# Mutating a minibinder against a MerR family regulator

The target is a MerR family transcriptional regulator from Actinomycetes, and its sequence here may represent a single domain. The binding site runs along a helix bearing leucines and valines among polar and charged residues, and extends to a neighbouring loop and helix.

Target sequence: MTERGEELGVYAISVVAQLVGTGQQNIRLYERKGLLTPDRTAGGTRQYSNADLAVLQRIGELLEEGLNLAGVAKVLELEAVNARLQGELSRLRSRRT

Starting binder: MNAKELLEWLQEAIRYAERLVEEFKAEGASIANLGAKRNWRKTLKSFRKIERLAIEEVKKEAQ

Modelled complex:
Amino acid sequence: MTERGEELGVYAISVVAQLVGTGQQNIRLYERKGLLTPDRTAGGTRQYSNADLAVLQRIGELLEEGLNLAGVAKVLELEAVNARLQGELSRLRSRRT
Amino acid sequence: MNAKELLEWLQEAIRYAERLVEEFKAEGASIANLGAKRNWRKTLKSFRKIERLAIEEVKKEAQ
């Protein structure tokens, strides 16, 4: 349950809004701005993963530092690229000939 | 992806991040700009560390 909850989109928008202290309209705005892309059920209902929750928490931290949403978007973009590059480097270095 | 492709992607990311810093300077200082700049500089530092290691992997693959 705890480990599976971290891997899958299981949160409704009202739940993630409460967990991060951010209004539902702001979360929808962040989605429209491309800051996160939640999964959808077969019926089209948004479901947020633990990874989405982490992104929402990071947005809140950056806003508290004084960034505007444009700055937040670019910080998140670079941080995601950095994480991907670190992962690819790690895979290359773990490969043995 | 191979090490050369990783290095190319990384170098594009570095150029992009450097342009972000320049654009914010051109628009003038603000609290938002200072926070963004600090976060981008932190990420740029990580990119340059990755770049050094990726160059070593390219050398291994170019044999």
């Amino acid at each position: 349950m705890t480990e599976r909850g971290e891997e899958l989109g299981v949160y409704a928008i009202s739940v993630v809004a409460q967990l991060v202290g951010t209004g539902q309209q702001n979360i929808r705005l962040y989605e429209r701005k491309g800051l996160l892309t939640p999964d959808r059920t077969a019926g089209g209902t948004r479901q947020y993963s633990n990874a989405d929750l982490a992104v929402l928490q990071r947005i809140g931290e950056l806003l508290e530092e004084g960034l505007n949403l444009a700055g937040v978007a670019k910080v998140l973009e670079l941080e995601a690229v950095n994480a991907r590059l670190q992962g690819e480097l790690s895979r290359l270095r773990s490969r043995r000939t | 992806m191979n090490a050369k492709e990783l290095l190319e992607w990384l170098q594009e990311a570095i150029r992009y991040a450097e342009r972000l810093v320049e654009e914010f300077k051109a628009e003038g200082a603000s609290i938002a700009n200072l926070g963004a700049k600090r976060n981008w500089r932190k990420t740029l530092k990580s990119f340059r560390k990755i770049e050094r290691l990726a160059i070593e992997e390219v050398k291994k693959e170019a044999q």

The 63-residue binder lays two helices against this site. All structures and outcomes are predictions from evaluating computer-built complexes, not measurements. Each design is compared with the baseline, the best sequence so far, which is initially the starting binder.

## 1. Lys60Tyr

Q: What does Lys60Tyr do near the end of the binder's second helix?

A: The modelled interface is essentially unchanged. Lysine has no steady target contact, whereas tyrosine rests against target Arg96. However, binder Ile50 loses contact with target Leu85 and Leu89, which may cancel the gain.

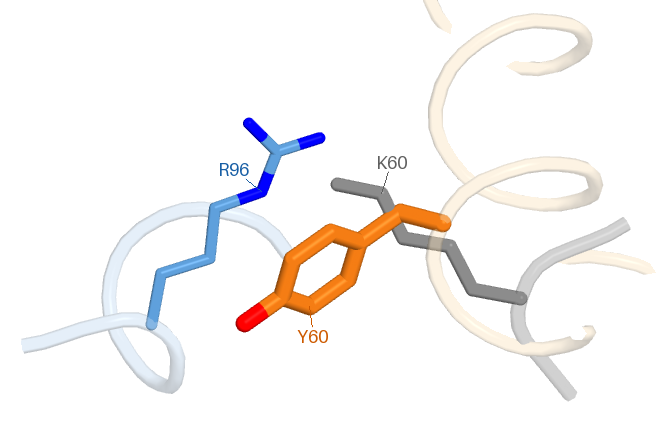
Lys60Tyr beside target Arg96, with the old side chain gray, the new one orange and target residues blue. Throughout, dashed lines are the polar contacts of just the one model drawn; the text counts only contacts that most of the models share.

## 2. Thr43Asp

Q: How does Thr43Asp fare in the middle of the second helix?

A: The modelled interface deteriorates sharply. Threonine sits against target Leu78 and Asn82, but the aspartate variant cannot be placed reliably. Burying a negative charge beside leucine is probably costly.

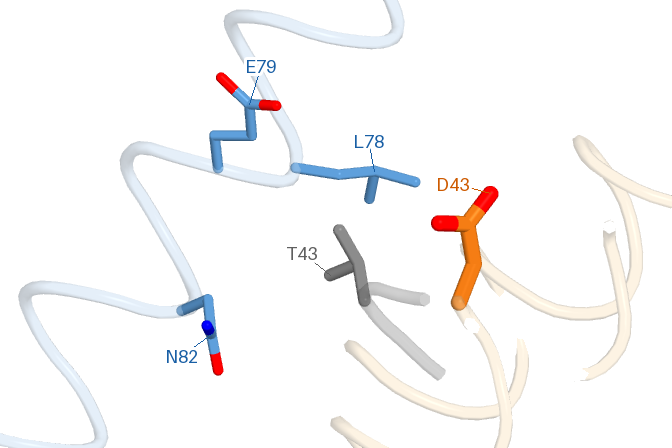
Thr43Asp laid onto the baseline pose, with target Leu78, Glu79 and Asn82.

## 3. Leu6Ile

Q: What follows from Leu6Ile in the first helix?

A: The modelled interface deteriorates. Leucine reaches target Leu85, Glu88, Leu89 and Leu92, while isoleucine keeps only Glu88 and Leu89. Among other shifts, binder Ser46 loses its hydrogen bond to target Gln86. Branching nearer the backbone seems to fit this patch less well.

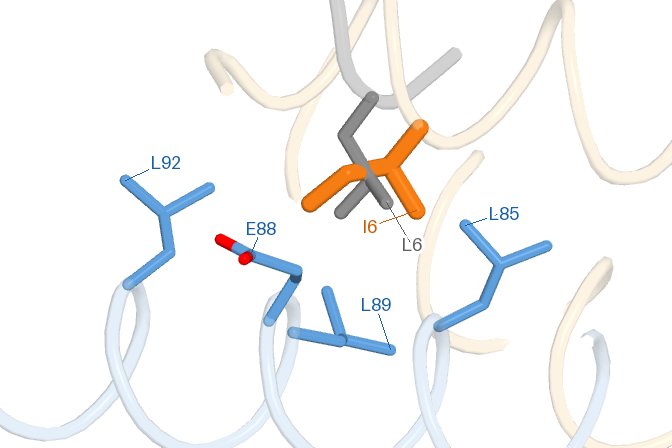
Leu6Ile with target Leu85, Glu88, Leu89 and Leu92.

## 4. Leu53Arg

Q: What happens when Leu53Arg adds a charge to the second helix?

A: The modelled interface deteriorates greatly. Either side chain touches target Leu89, but arginine is presumably a poorer partner for its hydrophobic surface. Binder Ile50 also loses target Leu89, and target Leu92 trades binder Leu6 for Glu57.

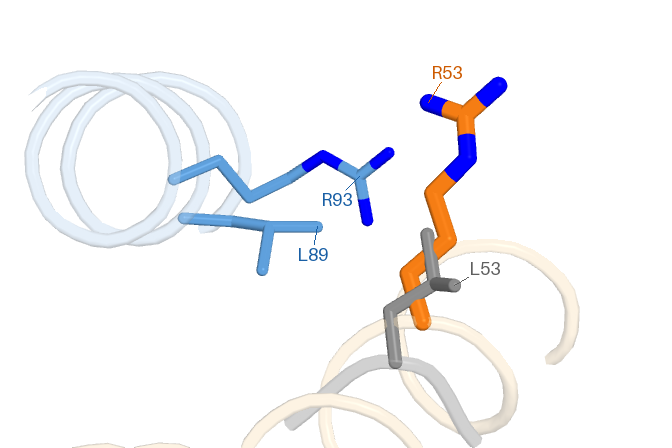
Leu53Arg with target Leu89 and Arg93.

## 5. Trp9Phe

Q: How does the first helix take the smaller ring of Trp9Phe?

A: The modelled interface holds about steady. Tryptophan covers target Val81, Arg84 and Leu85, and phenylalanine only Leu85, suggesting that the extra reach adds little. The baseline keeps tryptophan.

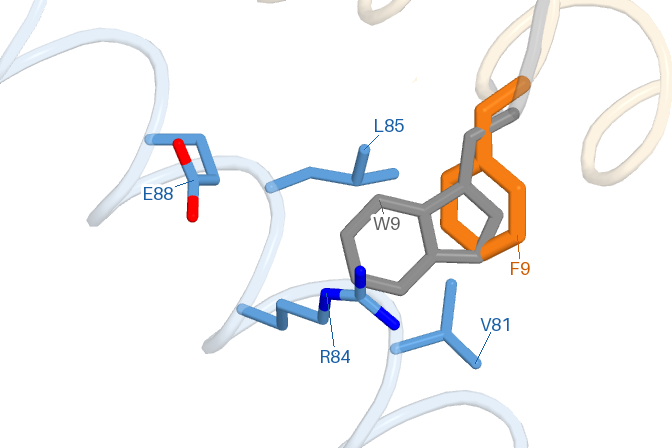
Trp9Phe with target Val81, Arg84, Leu85 and Glu88.

## 6. Met1His

Q: What is the effect of Met1His in the binder's opening loop?

A: With histidine, the modelled interface deteriorates. Methionine lies against target Glu88, whereas histidine merely grazes target Leu92. Binder Trp9, Trp40 and Thr43 also lose contacts, so the flexible methionine may help seat the binder.

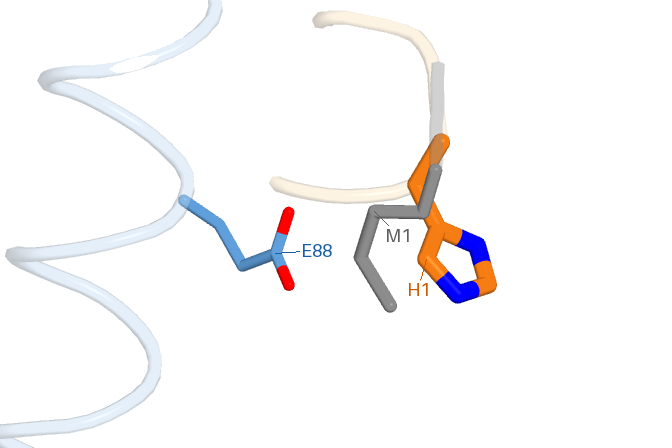
Met1His with target Glu88.

## 7. Ile50Leu

Q: What comes of Ile50Leu in the second helix?

A: The modelled interface comes out about even, and isoleucine stays. Isoleucine meets target Leu85, Gln86 and Leu89, while leucine retains only Gln86. A new salt bridge between binder Glu61 and target Arg96 may offset the losses here and elsewhere.

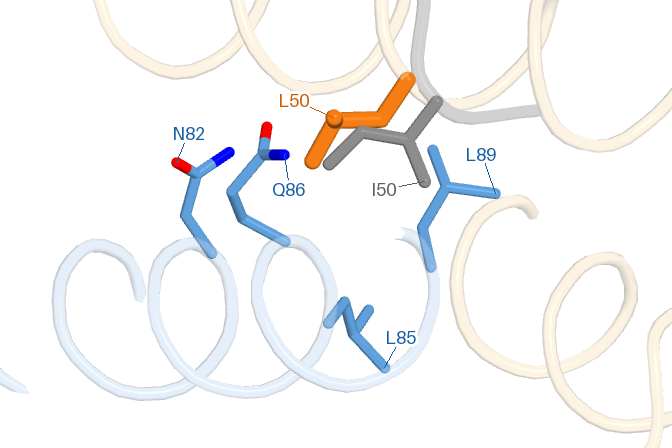
Ile50Leu with target Asn82, Leu85, Gln86 and Leu89.

## 8. Ser46His

Q: How does Ser46His, also in the second helix, compare?

A: It makes the modelled interface deteriorate severely. Serine hydrogen-bonds to target Asn82 and Gln86, but with histidine no dependable binding arrangement emerges. The ring is probably too bulky for a space that suits a hydroxyl.

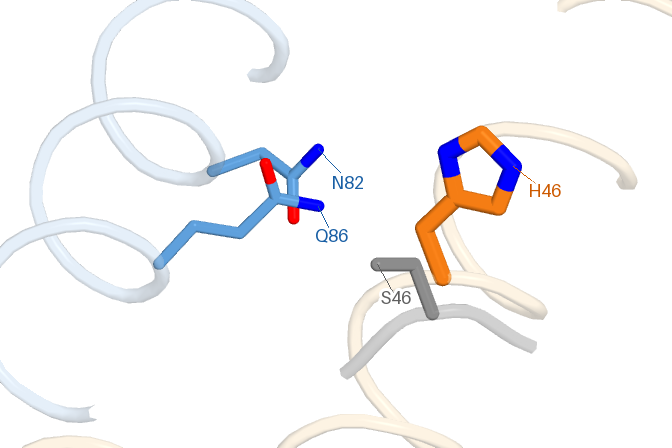
Ser46His with target Asn82 and Gln86.

## 9. Leu10Tyr

Q: What does Leu10Tyr bring to the first helix?

A: The modelled interface deteriorates steeply. Leucine makes a hydrophobic contact with target Leu85, while the tyrosine variant's position is uncertain. A larger ring with a polar tip may be hard to accommodate here.

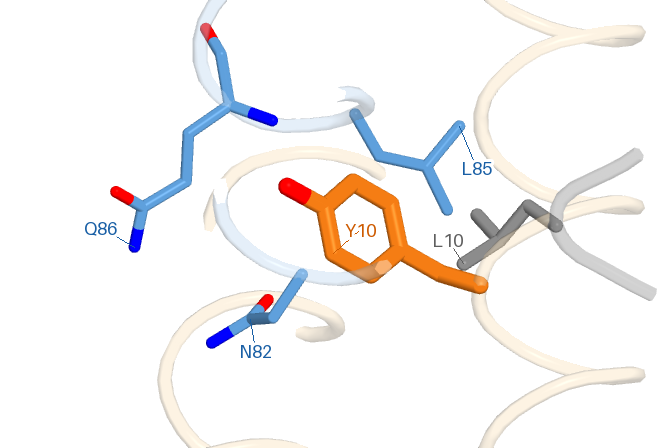
Leu10Tyr with target Asn82, Leu85 and Gln86.

## 10. Phe47Gly

Q: What results from Phe47Gly in the second helix?

A: The modelled interface deteriorates by a wide margin. Phenylalanine spans target Leu78, Val81, Asn82 and Leu85, and without it no convincing complex is predicted. Glycine likely leaves a cavity and may also loosen the helix.

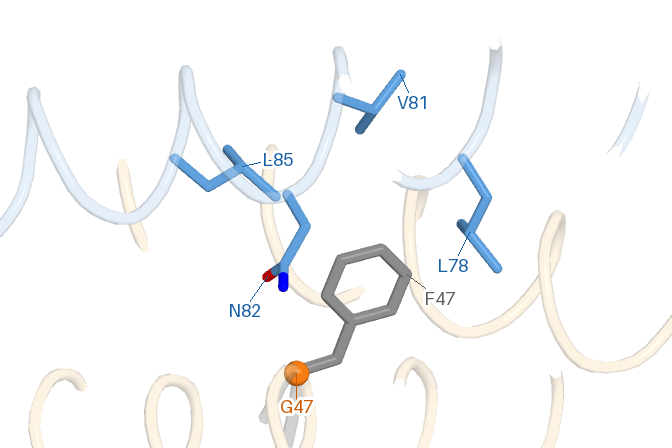
Phe47Gly with target Leu78, Val81, Asn82 and Leu85.

## 11. Met1Glu

Q: How does the opening loop respond to Met1Glu?

A: The modelled interface deteriorates heavily. Methionine contacts target Glu88, whereas the glutamate variant finds no reliable placement. As with histidine, losing methionine's packing may matter, and repulsion from Glu88 could add to the cost.

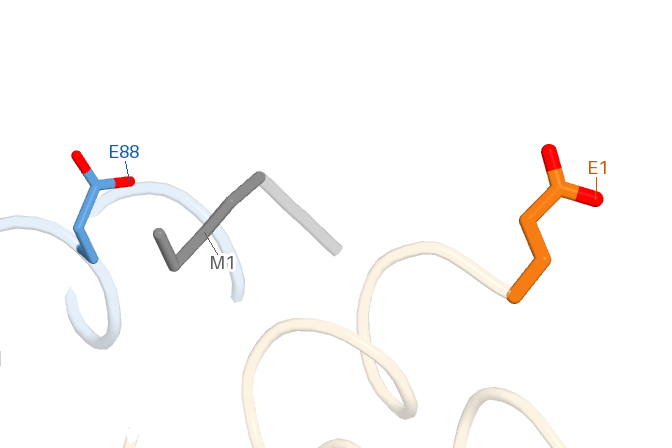
Met1Glu laid onto the baseline pose, with target Glu88.

## 12. Ala32Gly

Q: What does Ala32Gly change early in the second helix?

A: A large deterioration of the modelled interface follows. Alanine nestles against target Leu67 and forms a backbone hydrogen bond with target Gly66, while glycine only brushes both. New polar contacts elsewhere do not compensate. The methyl group probably supplies both packing and helix stability.

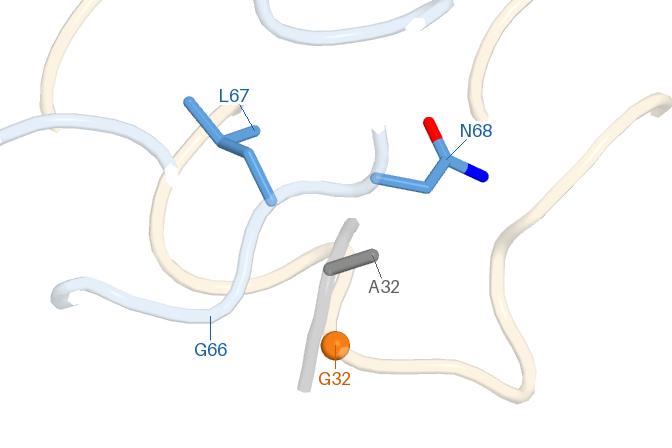
Ala32Gly with target Gly66, Leu67 and Asn68.

## 13. Lys37Ile

Q: How does Lys37Ile fare in the second helix?

A: The modelled interface improves greatly, and this design becomes the baseline. Neither side chain has a steady target contact, so direct contacts do not explain the result. Isoleucine might stabilize the binder's own fold, or removing a positive charge might help.

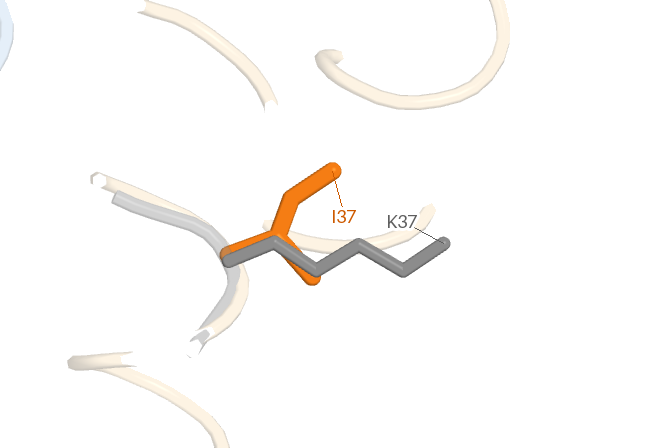
Lys37Ile, with no target residue close enough to be drawn.

## 14. Lys60Ala

Q: With Ile37 carried forward, what does Lys60Ala do near the binder's end?

A: Little changes in the modelled interface, and lysine stays. In this baseline, lysine leans on target Arg96, which alanine hardly reaches. Together with the tyrosine result, this suggests a tolerant position.

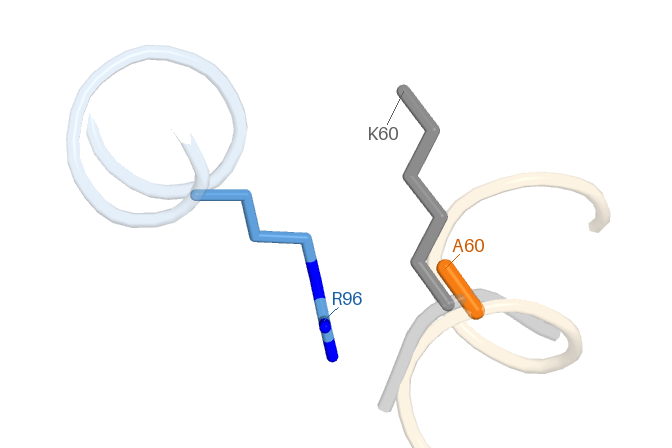
Lys60Ala with target Arg96.

## 15. Asn2Trp

Q: What follows from Asn2Trp in the opening loop?

A: The modelled interface deteriorates sharply. Asparagine only skims target Leu92, and the tryptophan variant cannot be positioned with confidence. So faint an original contact explains little, though the large ring may crowd this end of the site.

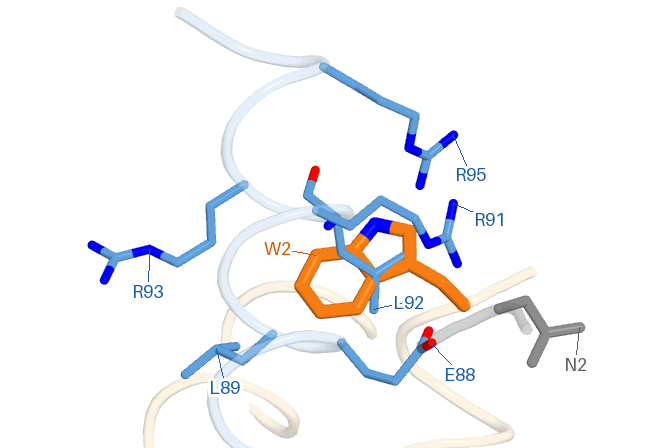
Asn2Trp laid onto the baseline pose, with target residues including Glu88, Leu92 and Arg95.

## 16. Trp40Ile

Q: What is the effect of Trp40Ile in the second helix?

A: The modelled interface improves, and the mutation is kept. Tryptophan touches target Lys74, Val75 and Leu78 and hydrogen-bonds to the Lys74 backbone, while isoleucine touches only Leu78. However, binder Ala17 now meets target Leu78, and binder Phe24 meets target Gly71 and Lys74. The smaller side chain may let the first helix settle closer.

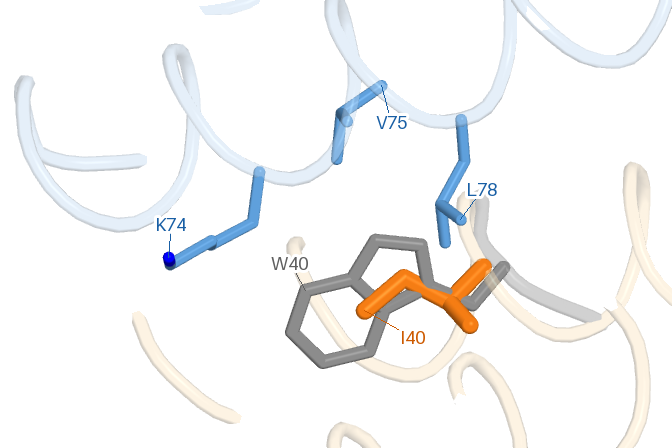
Trp40Ile with target Lys74, Val75 and Leu78.

## What this target wants from a binder

The best design carries Lys37Ile and Trp40Ile, and its confidently modelled interface improves greatly on the starting one.

Final binder: MNAKELLEWLQEAIRYAERLVEEFKAEGASIANLGAIRNIRKTLKSFRKIERLAIEEVKKEAQ

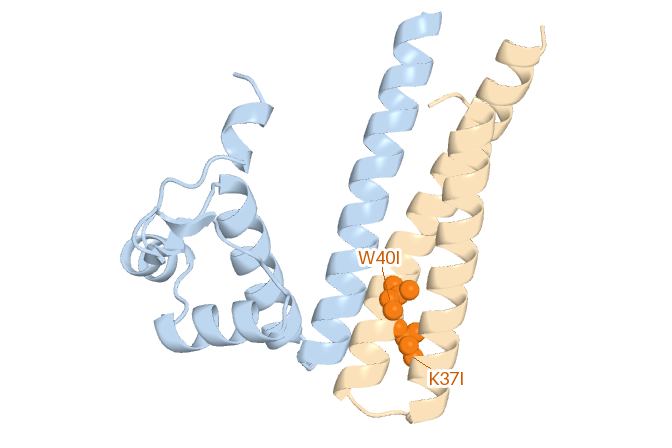
The final complex, with the target pale blue, the binder pale orange and the Lys37Ile and Trp40Ile side chains as orange spheres.

The predictions favor a hydrophobic face against target Leu78, Val81, Leu85, Leu89 and Leu92, built from binder Phe47, leucines at 6, 10 and 53, and isoleucine rather than tryptophan at 40. They favor small polar side chains at binder Thr43 and Ser46, beside target Asn82, with binder Met1 and Ala32 at either end of the site. Away from the target, isoleucine is preferred to lysine at 37. Binder Tyr16 and Asn39 add hydrogen bonds but are untested, while positions 9, 50 and 60 tolerate the substitutions tried.

In the binder, the predictions argue against aspartate at 43, arginine at 53, glycine at 32 or 47, isoleucine at 6, histidine or glutamate at 1, and bulky rings at 2, 10 or 46.